# Nanobody substitutions against a DUF2141 protein

The target is a DUF2141 domain-containing protein from Burkholderiales genera incertae sedis, and the binder is a nanobody (VHH). Every structure and binding outcome here is predicted by computation, not measured.

Target sequence: MNPGLTLRTLAPTLLLLSFGHVVQAQVCAQVEVQGLTIGQGMLMIASYADEASFRKSPVATLKVEPTTETLQVQVCGFTGRAAAFTIYQDLNGNGTLDTNPFGVPIEPWGASGKPSALAPPTWGTTQVPLDGSTVVVKLIK

Starting design: EVQLVESGGGVVQPGGSLRLSCVASRITIDYYSMAWYRQTPGNQRDWLATIDFLGFINYADSVKGRFTVSRDNAKNTVYLQMNSLRPEDTALYYCRDNSYDYWGQGTLVTVSS

Predicted complex (target, then binder):
Amino acid sequence: MNPGLTLRTLAPTLLLLSFGHVVQAQVCAQVEVQGLTIGQGMLMIASYADEASFRKSPVATLKVEPTTETLQVQVCGFTGRAAAFTIYQDLNGNGTLDTNPFGVPIEPWGASGKPSALAPPTWGTTQVPLDGSTVVVKLIK
Amino acid sequence: EVQLVESGGGVVQPGGSLRLSCVASRITIDYYSMAWYRQTPGNQRDWLATIDFLGFINYADSVKGRFTVSRDNAKNTVYLQMNSLRPEDTALYYCRDNSYDYWGQGTLVTVSS
Repeated sequence: MNPGLTLRTLAPTLLLLSFGHVVQAQVCAQVEVQGLTIGQGMLMIASYADEASFRKSPVATLKVEPTTETLQVQVCGFTGRAAAFTIYQDLNGNGTLDTNPFGVPIEPWGASGKPSALAPPTWGTTQVPLDGSTVVVKLIK
Repeated sequence: EVQLVESGGGVVQPGGSLRLSCVASRITIDYYSMAWYRQTPGNQRDWLATIDFLGFINYADSVKGRFTVSRDNAKNTVYLQMNSLRPEDTALYYCRDNSYDYWGQGTLVTVSS
């Protein structure tokens, strides 16, 4: 008489817990956005995990109401040690960053790290460590 | 002078896929909002998708979920990946510098059985 559980006794079922399933802890960043125009449009935030994805494939995109001139926003979904953030305030609510005919933004925008008003952000100028410190982004108008 | 050159168009059956390319010269696409449009005979150009210089991406409702825009700054190239193509997607496809009035000459996509 075979024991009840036949051939499933072994861990085949327990395999479930197993080893094919890797749960990676996700890291969050605290982002402080400064220089918002209160009550107009929405604050649009994109975040990036590496140079290859920078300004191409965000890890997360958030839309937040600008209720104060300075907001704290939590952004999650990171698994590495660095991130970059680009931000604009979509004043007219059309879902895009508006520019003048020369390609210069006419809506407030910013980036993490060491942004320049004279050049678009690059991964090198924008990346910041995910070390628990607050990431400050001041919007350029 | 700025040039935008589209390629990758062709004939495909319904449900098929195509990848369009737009190679830019005399501008660095990294600095600009770039967009895809399409046009059928006798109609205005219809906006399809935009990728802006901060990396935000937007799609027209008619293509959302089927089309994906991307760019490769090292090749100065914008892509449009078109999946689940329908006969209604038959058109001349253009890329554009959305910030200034530069257009390519277009690449033809025909979806037919």

The model cannot place the starting design on the target with confidence. Each mutant is built on and compared with the baseline, the best design so far. Positions are numbered sequentially along each chain, not by an antibody scheme.

## 1. F53->I

Binder F53, in CDR2, has no reliable contacts in the unplaced starting design. Isoleucine brings a predicted gain and becomes part of the baseline.

The nanobody now has a defined pose: I53 packs against target L97, and its backbone hydrogen-bonds to target R55. A compact aliphatic group probably fits here more easily than a phenyl ring.

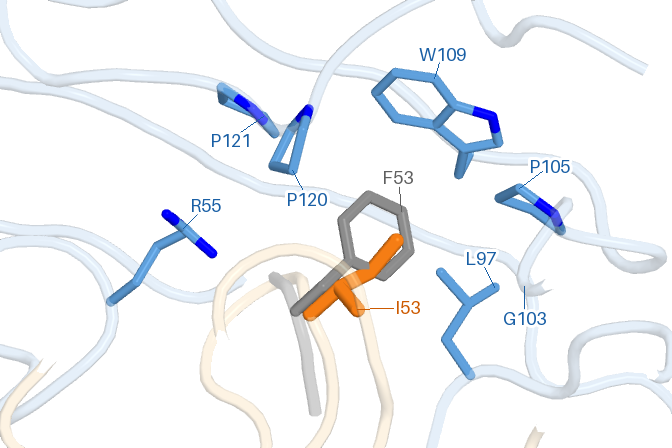
F53->I is shown with target R55, L97 and W109, with the old side chain gray, the new one orange and target residues blue. The close-ups each come from a single predicted structure, whose polar contacts are dashed; some don't hold up in repeat predictions, and the text doesn't count them.

## 2. Y31->M, L54->F, N58->K

In CDR1, Y31 rests on target P120. In CDR2, L54 packs on target T86, Y88, L97, W109 and P121, with backbone hydrogen bonds to Y48 and T86, while N58 touches target G95 and bonds to the N94 backbone. The calculation favors the mutant, so all three substitutions carry forward.

M31 lies on target G103 and P120, its backbone bonding to target T99. F54 packs on target R55, T86, L97 and W109 and keeps the Y48 bond; K58 keeps the N94 bond. Better nonpolar fit may explain the gain, but this mutant cannot apportion the credit.

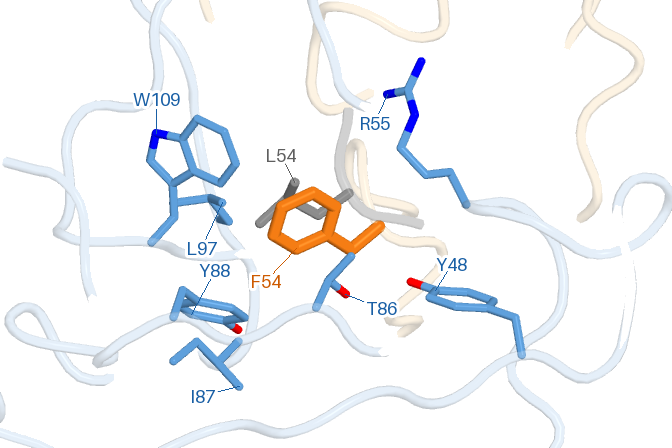
L54->F is shown among target Y48, R55, T86, L97 and W109.

## 3. Y32->H

CDR1 residue Y32 packs on target P101 and G103 and hydrogen-bonds to the P101 backbone. Predicted affinity is higher with histidine, which joins the baseline.

H32 keeps the bond but gives up the packing. Other contacts both appear and disappear, without clearly explaining the gain.

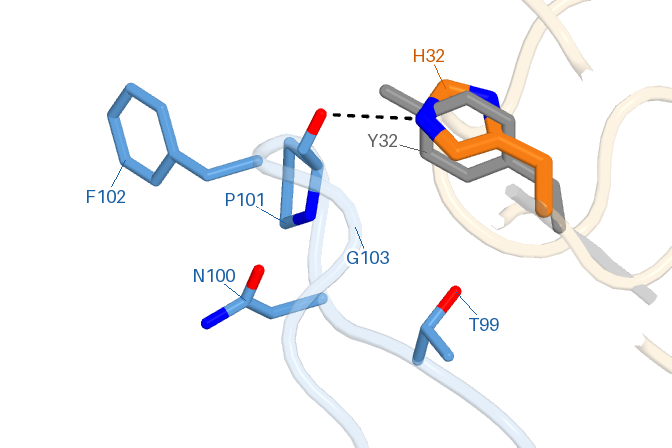
Y32->H is shown beside target P101, F102 and G103.

## 4. S99->N

Binder S99, in CDR3, hydrogen-bonds to the side chain and backbone of target T99. The substitution causes a large predicted loss, and serine stays.

Binder N99 still bonds to target T99 and also reaches the target N100 backbone, while binder K58 leaves target G95. The larger amide may displace the nanobody slightly, though the contacts do not account for so large a drop.

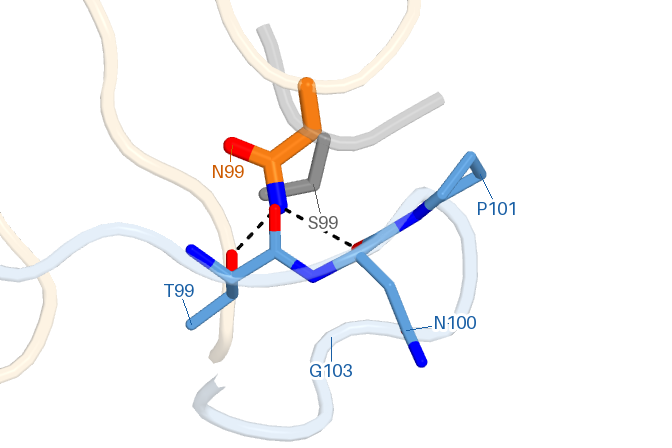
Binder S99->N is shown with target T99, N100 and P101.

## 5. F54->L

F54 packs on target R55, T86, L97 and W109, its backbone bonded to Y48. Restoring the original leucine is strongly disfavored by the calculation, so F54 remains.

No reliable pose emerges. Leucine supported one in mutant 1, so its effect depends on context, but the broader aromatic ring appears to fill this site better.

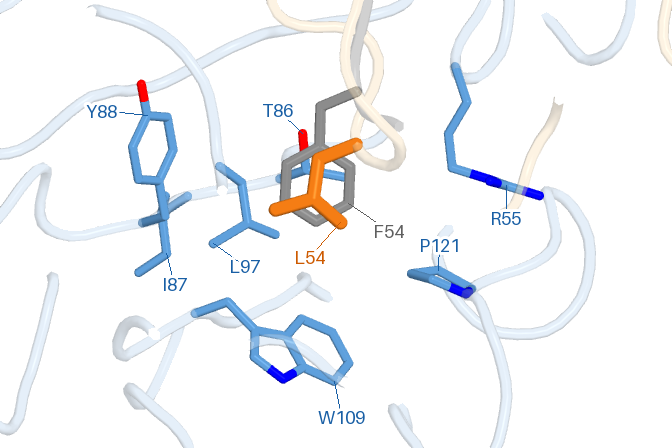
F54->L is shown among target T86, Y88, L97 and W109.

## 6. D30->E

CDR1 residue D30 meets target R55 through a salt bridge and a backbone hydrogen bond. With glutamate the predicted effect is strongly negative, and the baseline stands.

E30 preserves both interactions, but neighboring M31 loses its bond to target T99, and binder K58 again leaves target G95. The extra methylene may shift CDR1, suggesting that length matters as well as charge.

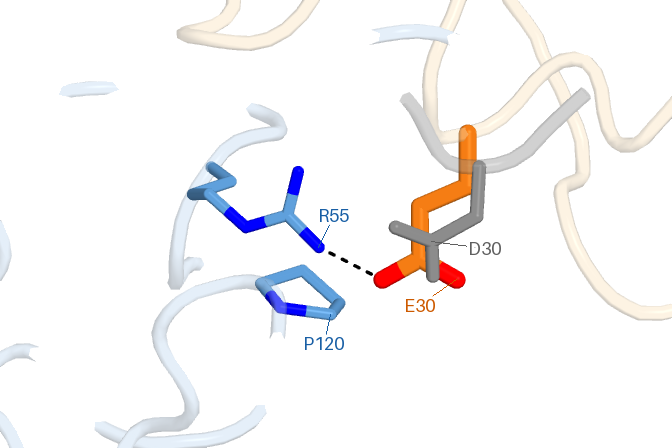
D30->E is shown with target R55 and P120.

## 7. D30->Y, D52->F, K58->Y

D30 pairs with target R55. D52, in CDR2, packs on target T96 and L97 and bonds to the L97 backbone, and binder K58 lies on target G95 and T96. By the model, this mutant is far less likely to bind, and it is dropped.

Its placement is uncertain. Bulky rings remove the salt bridge partner and may crowd the target's 94–97 loop, but their separate effects are unresolved.

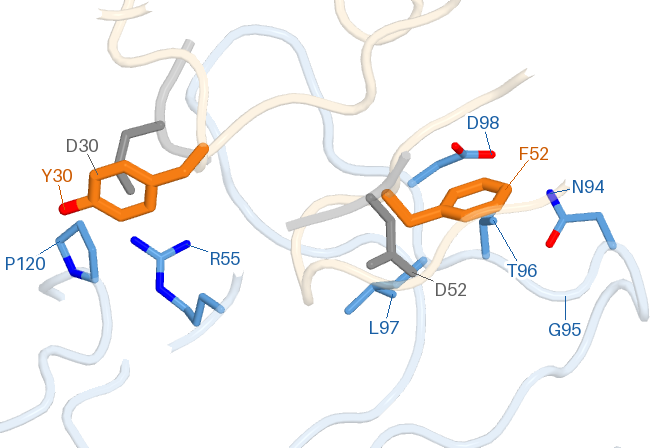
D52->F and D30->Y are laid onto the baseline pose near target R55, T96 and L97.

## 8. D30->N, F54->Q

D30 supplies the charge opposite target R55, and F54 covers target T86, L97 and W109. Predicted affinity is much lower, so neither substitution is kept.

The model finds no dependable pose. Neutralizing the acid and putting a polar amide in a largely nonpolar site could each be responsible.

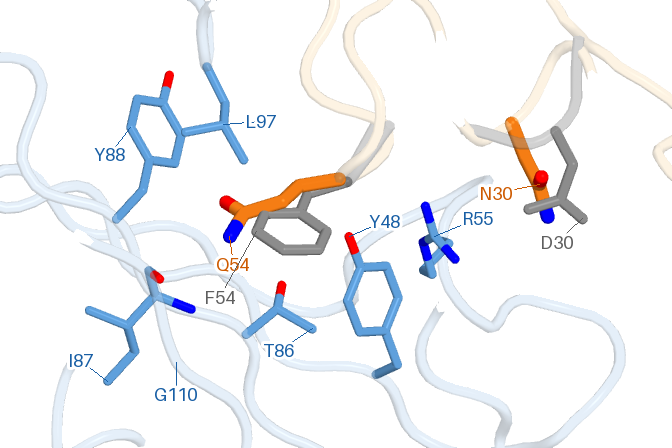
F54->Q and D30->N are shown with target Y48, R55, T86 and L97.

## 9. G55->T, Y100->R

Binder G55, in CDR2, only grazes target R55, K56 and P58, and CDR3 residue Y100 rests on target P101. The predicted effect is positive, and both substitutions enter the baseline.

T55 packs against that same target loop and hydrogen-bonds to target Y48. R100 keeps the P101 packing and bonds to its backbone, as H32 stops doing so. Binder D52 gains a bond to target Y88, M31 reaches target P105, and F54 reaches target P121. Filling the space beside glycine plausibly helps, although neither change is tested alone.

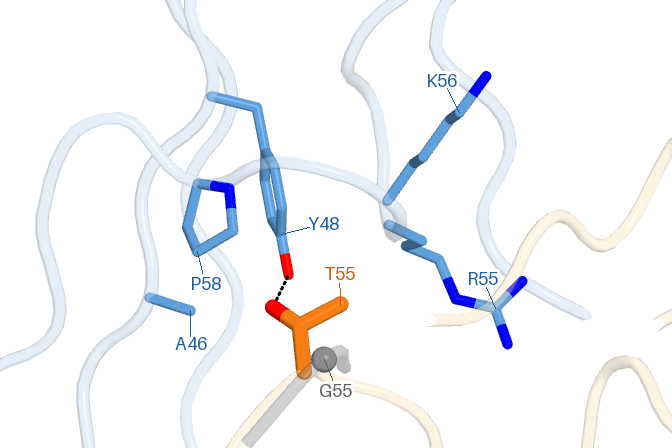
Binder G55->T is shown with target Y48, R55, K56 and P58.

## 10. D52->S, F56->L

D52 packs on target T96 and L97 and bonds to Y88 and the L97 backbone. F56, also in CDR2, covers target strand residues M44, I45, A46, T61 and Y88. A large predicted loss leaves the baseline unchanged.

The mutant cannot be placed reliably. Both side chains shrink, and either could weaken the CDR2 fit.

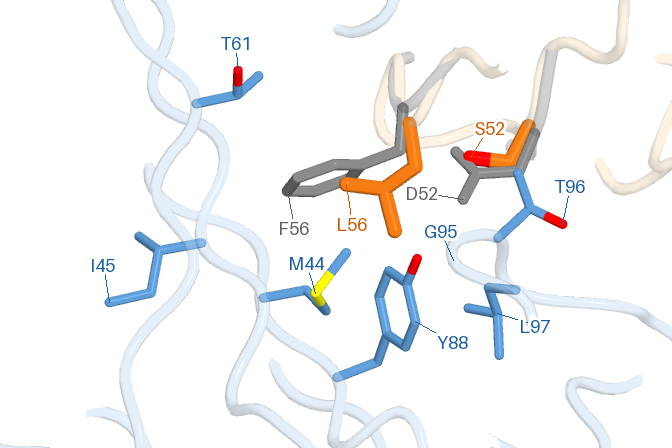
F56->L and D52->S are laid onto the baseline pose near target M44, I45, Y88 and L97.

## 11. R100->K

Binder R100 packs on target P101 and bonds to its backbone. Predicted affinity is essentially unchanged, and arginine stays.

K100 retains the packing without the hydrogen bond, which therefore seems dispensable.

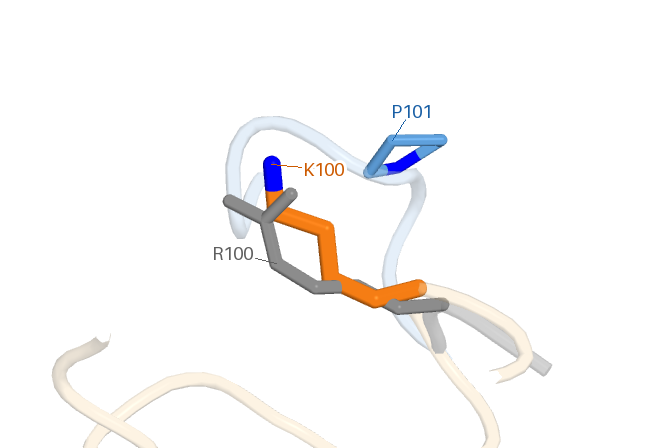
Binder R100->K is shown beside target P101.

## 12. D52->S

D52 links target Y88 to the T96–L97 stretch. Serine alone is strongly disfavored by the calculation and is not retained.

The defined pose disappears, probably because serine is too short to bridge these partners. This substitution could account for mutant 10 by itself, leaving the effect of F56->L unknown.

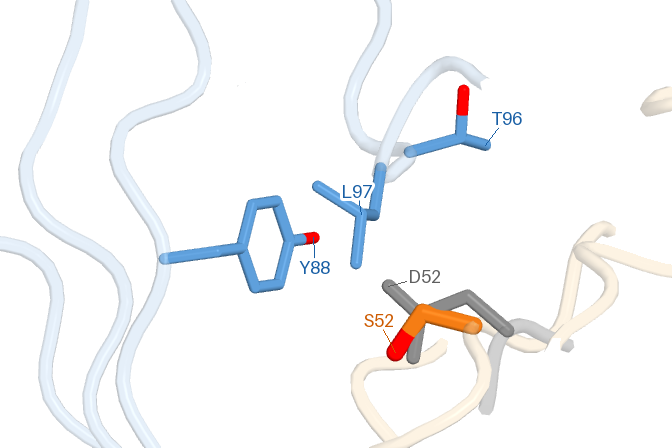
D52->S is shown with target Y88, T96 and L97.

## 13. D30->S, S99->T, R100->K

Binder D30 pairs with target R55, S99 bonds to target T99, and R100 contacts target P101. The combination gives a large predicted loss and is discarded.

S30 keeps the backbone bond but has no salt bridge. The new threonine bonds to target T99 but no longer to its backbone, and K100 bonds to the target P101 backbone. Binder M31 loses target T99, G103 and P105. Since R100->K is neutral alone, positions 30 and 99 are the likelier causes.

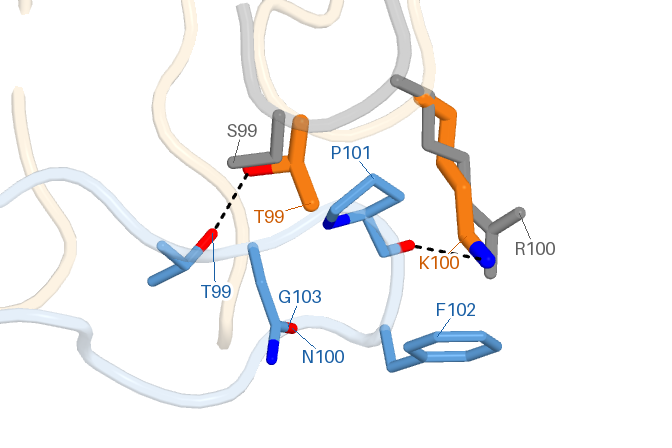
Binder S99->T and R100->K are shown with target T99, N100 and P101.

## 14. D52->N

D52 bonds to target Y88 and the L97 backbone while lying against T96 and L97. With asparagine, the model rates binding as much less likely, so aspartate remains.

N52 holds only target Y88, and binder M31 loses target T99 and G103. The two side chains are similar in size, so the site probably needs the carboxylate, with both oxygens available to accept hydrogen bonds.

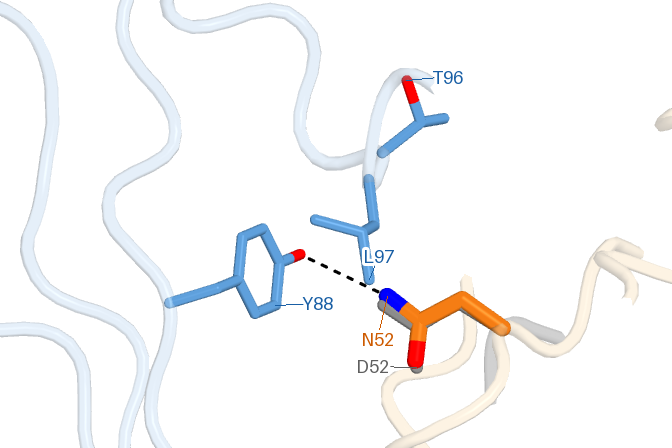
D52->N is shown with target Y88, T96 and L97.

## 15. M31->Q

M31 spans target G103, P105, P120 and P121, its backbone bonded to target T99. Predicted affinity is far lower with glutamine, and methionine is kept.

No trustworthy pose remains. Glutamine has similar reach, but its polar tip likely suits these proline rings poorly.

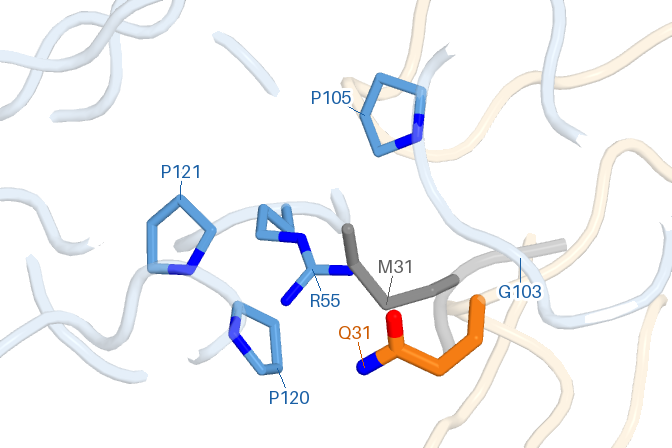
M31->Q is shown among target G103, P105, P120 and P121.

## 16. I53->P, F54->L

I53 packs on target L97 and T99, and F54 on target R55, T86, L97, W109 and P121. The pair is disfavored by the calculation, and the baseline holds.

Both backbones keep their hydrogen bonds, but P53 loses its packing, and L54 covers only target T86, Y88 and L97. Binder D52 also loses target Y88. Reduced nonpolar contact is a plausible cause, consistent with mutant 5, though the substitutions are not separated here.

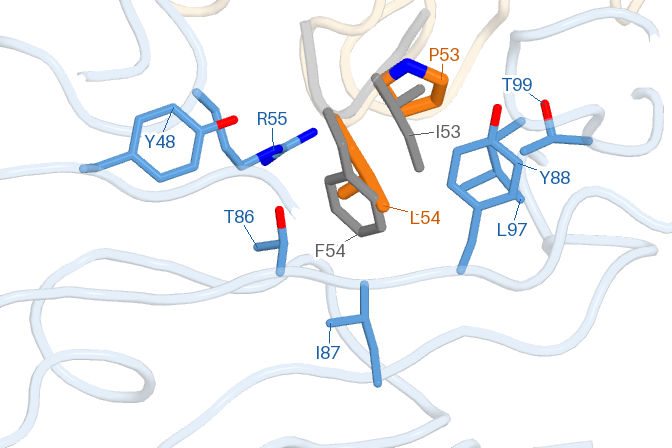
F54->L and I53->P are shown with target R55, T86, Y88 and L97.

## The final design

Mutant 9 is the overall best, with a confidently modelled interface and a large predicted gain over the start. It carries Y31->M, Y32->H, F53->I, L54->F, G55->T, N58->K and Y100->R.

Final sequence: EVQLVESGGGVVQPGGSLRLSCVASRITIDMHSMAWYRQTPGNQRDWLATIDIFTFIKYADSVKGRFTVSRDNAKNTVYLQMNSLRPEDTALYYCRDNSRDYWGQGTLVTVSS

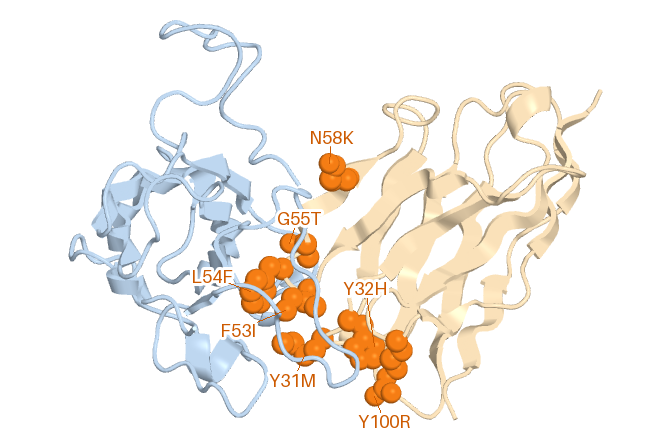
The whole final complex is shown with the target pale blue, the binder pale orange and side chains that differ from the start as orange spheres.

## What this target wants

The predictions favor an interface centered on CDR2, with aspartate at binder 52 bridging target Y88 and the L97 backbone, compact isoleucine at 53, and phenylalanine at 54 against target L97 and W109. Binder T55, F56 and K58 extend this surface, and framework D72 pairs with target K56, although their individual contributions are untested.

In CDR1, the model prefers aspartate at 30 opposite target R55, nonpolar methionine over glutamine at 31 against the target's prolines, and histidine over tyrosine at 32. In CDR3 it favors small serine at 99 and accepts arginine or lysine at 100.

The predictions argue against lengthening the acid at binder 30, neutralizing or shortening the one at 52, enlarging 99, or giving up nonpolar coverage at 31 and 54. Even conservative substitutions at these positions can carry large predicted losses.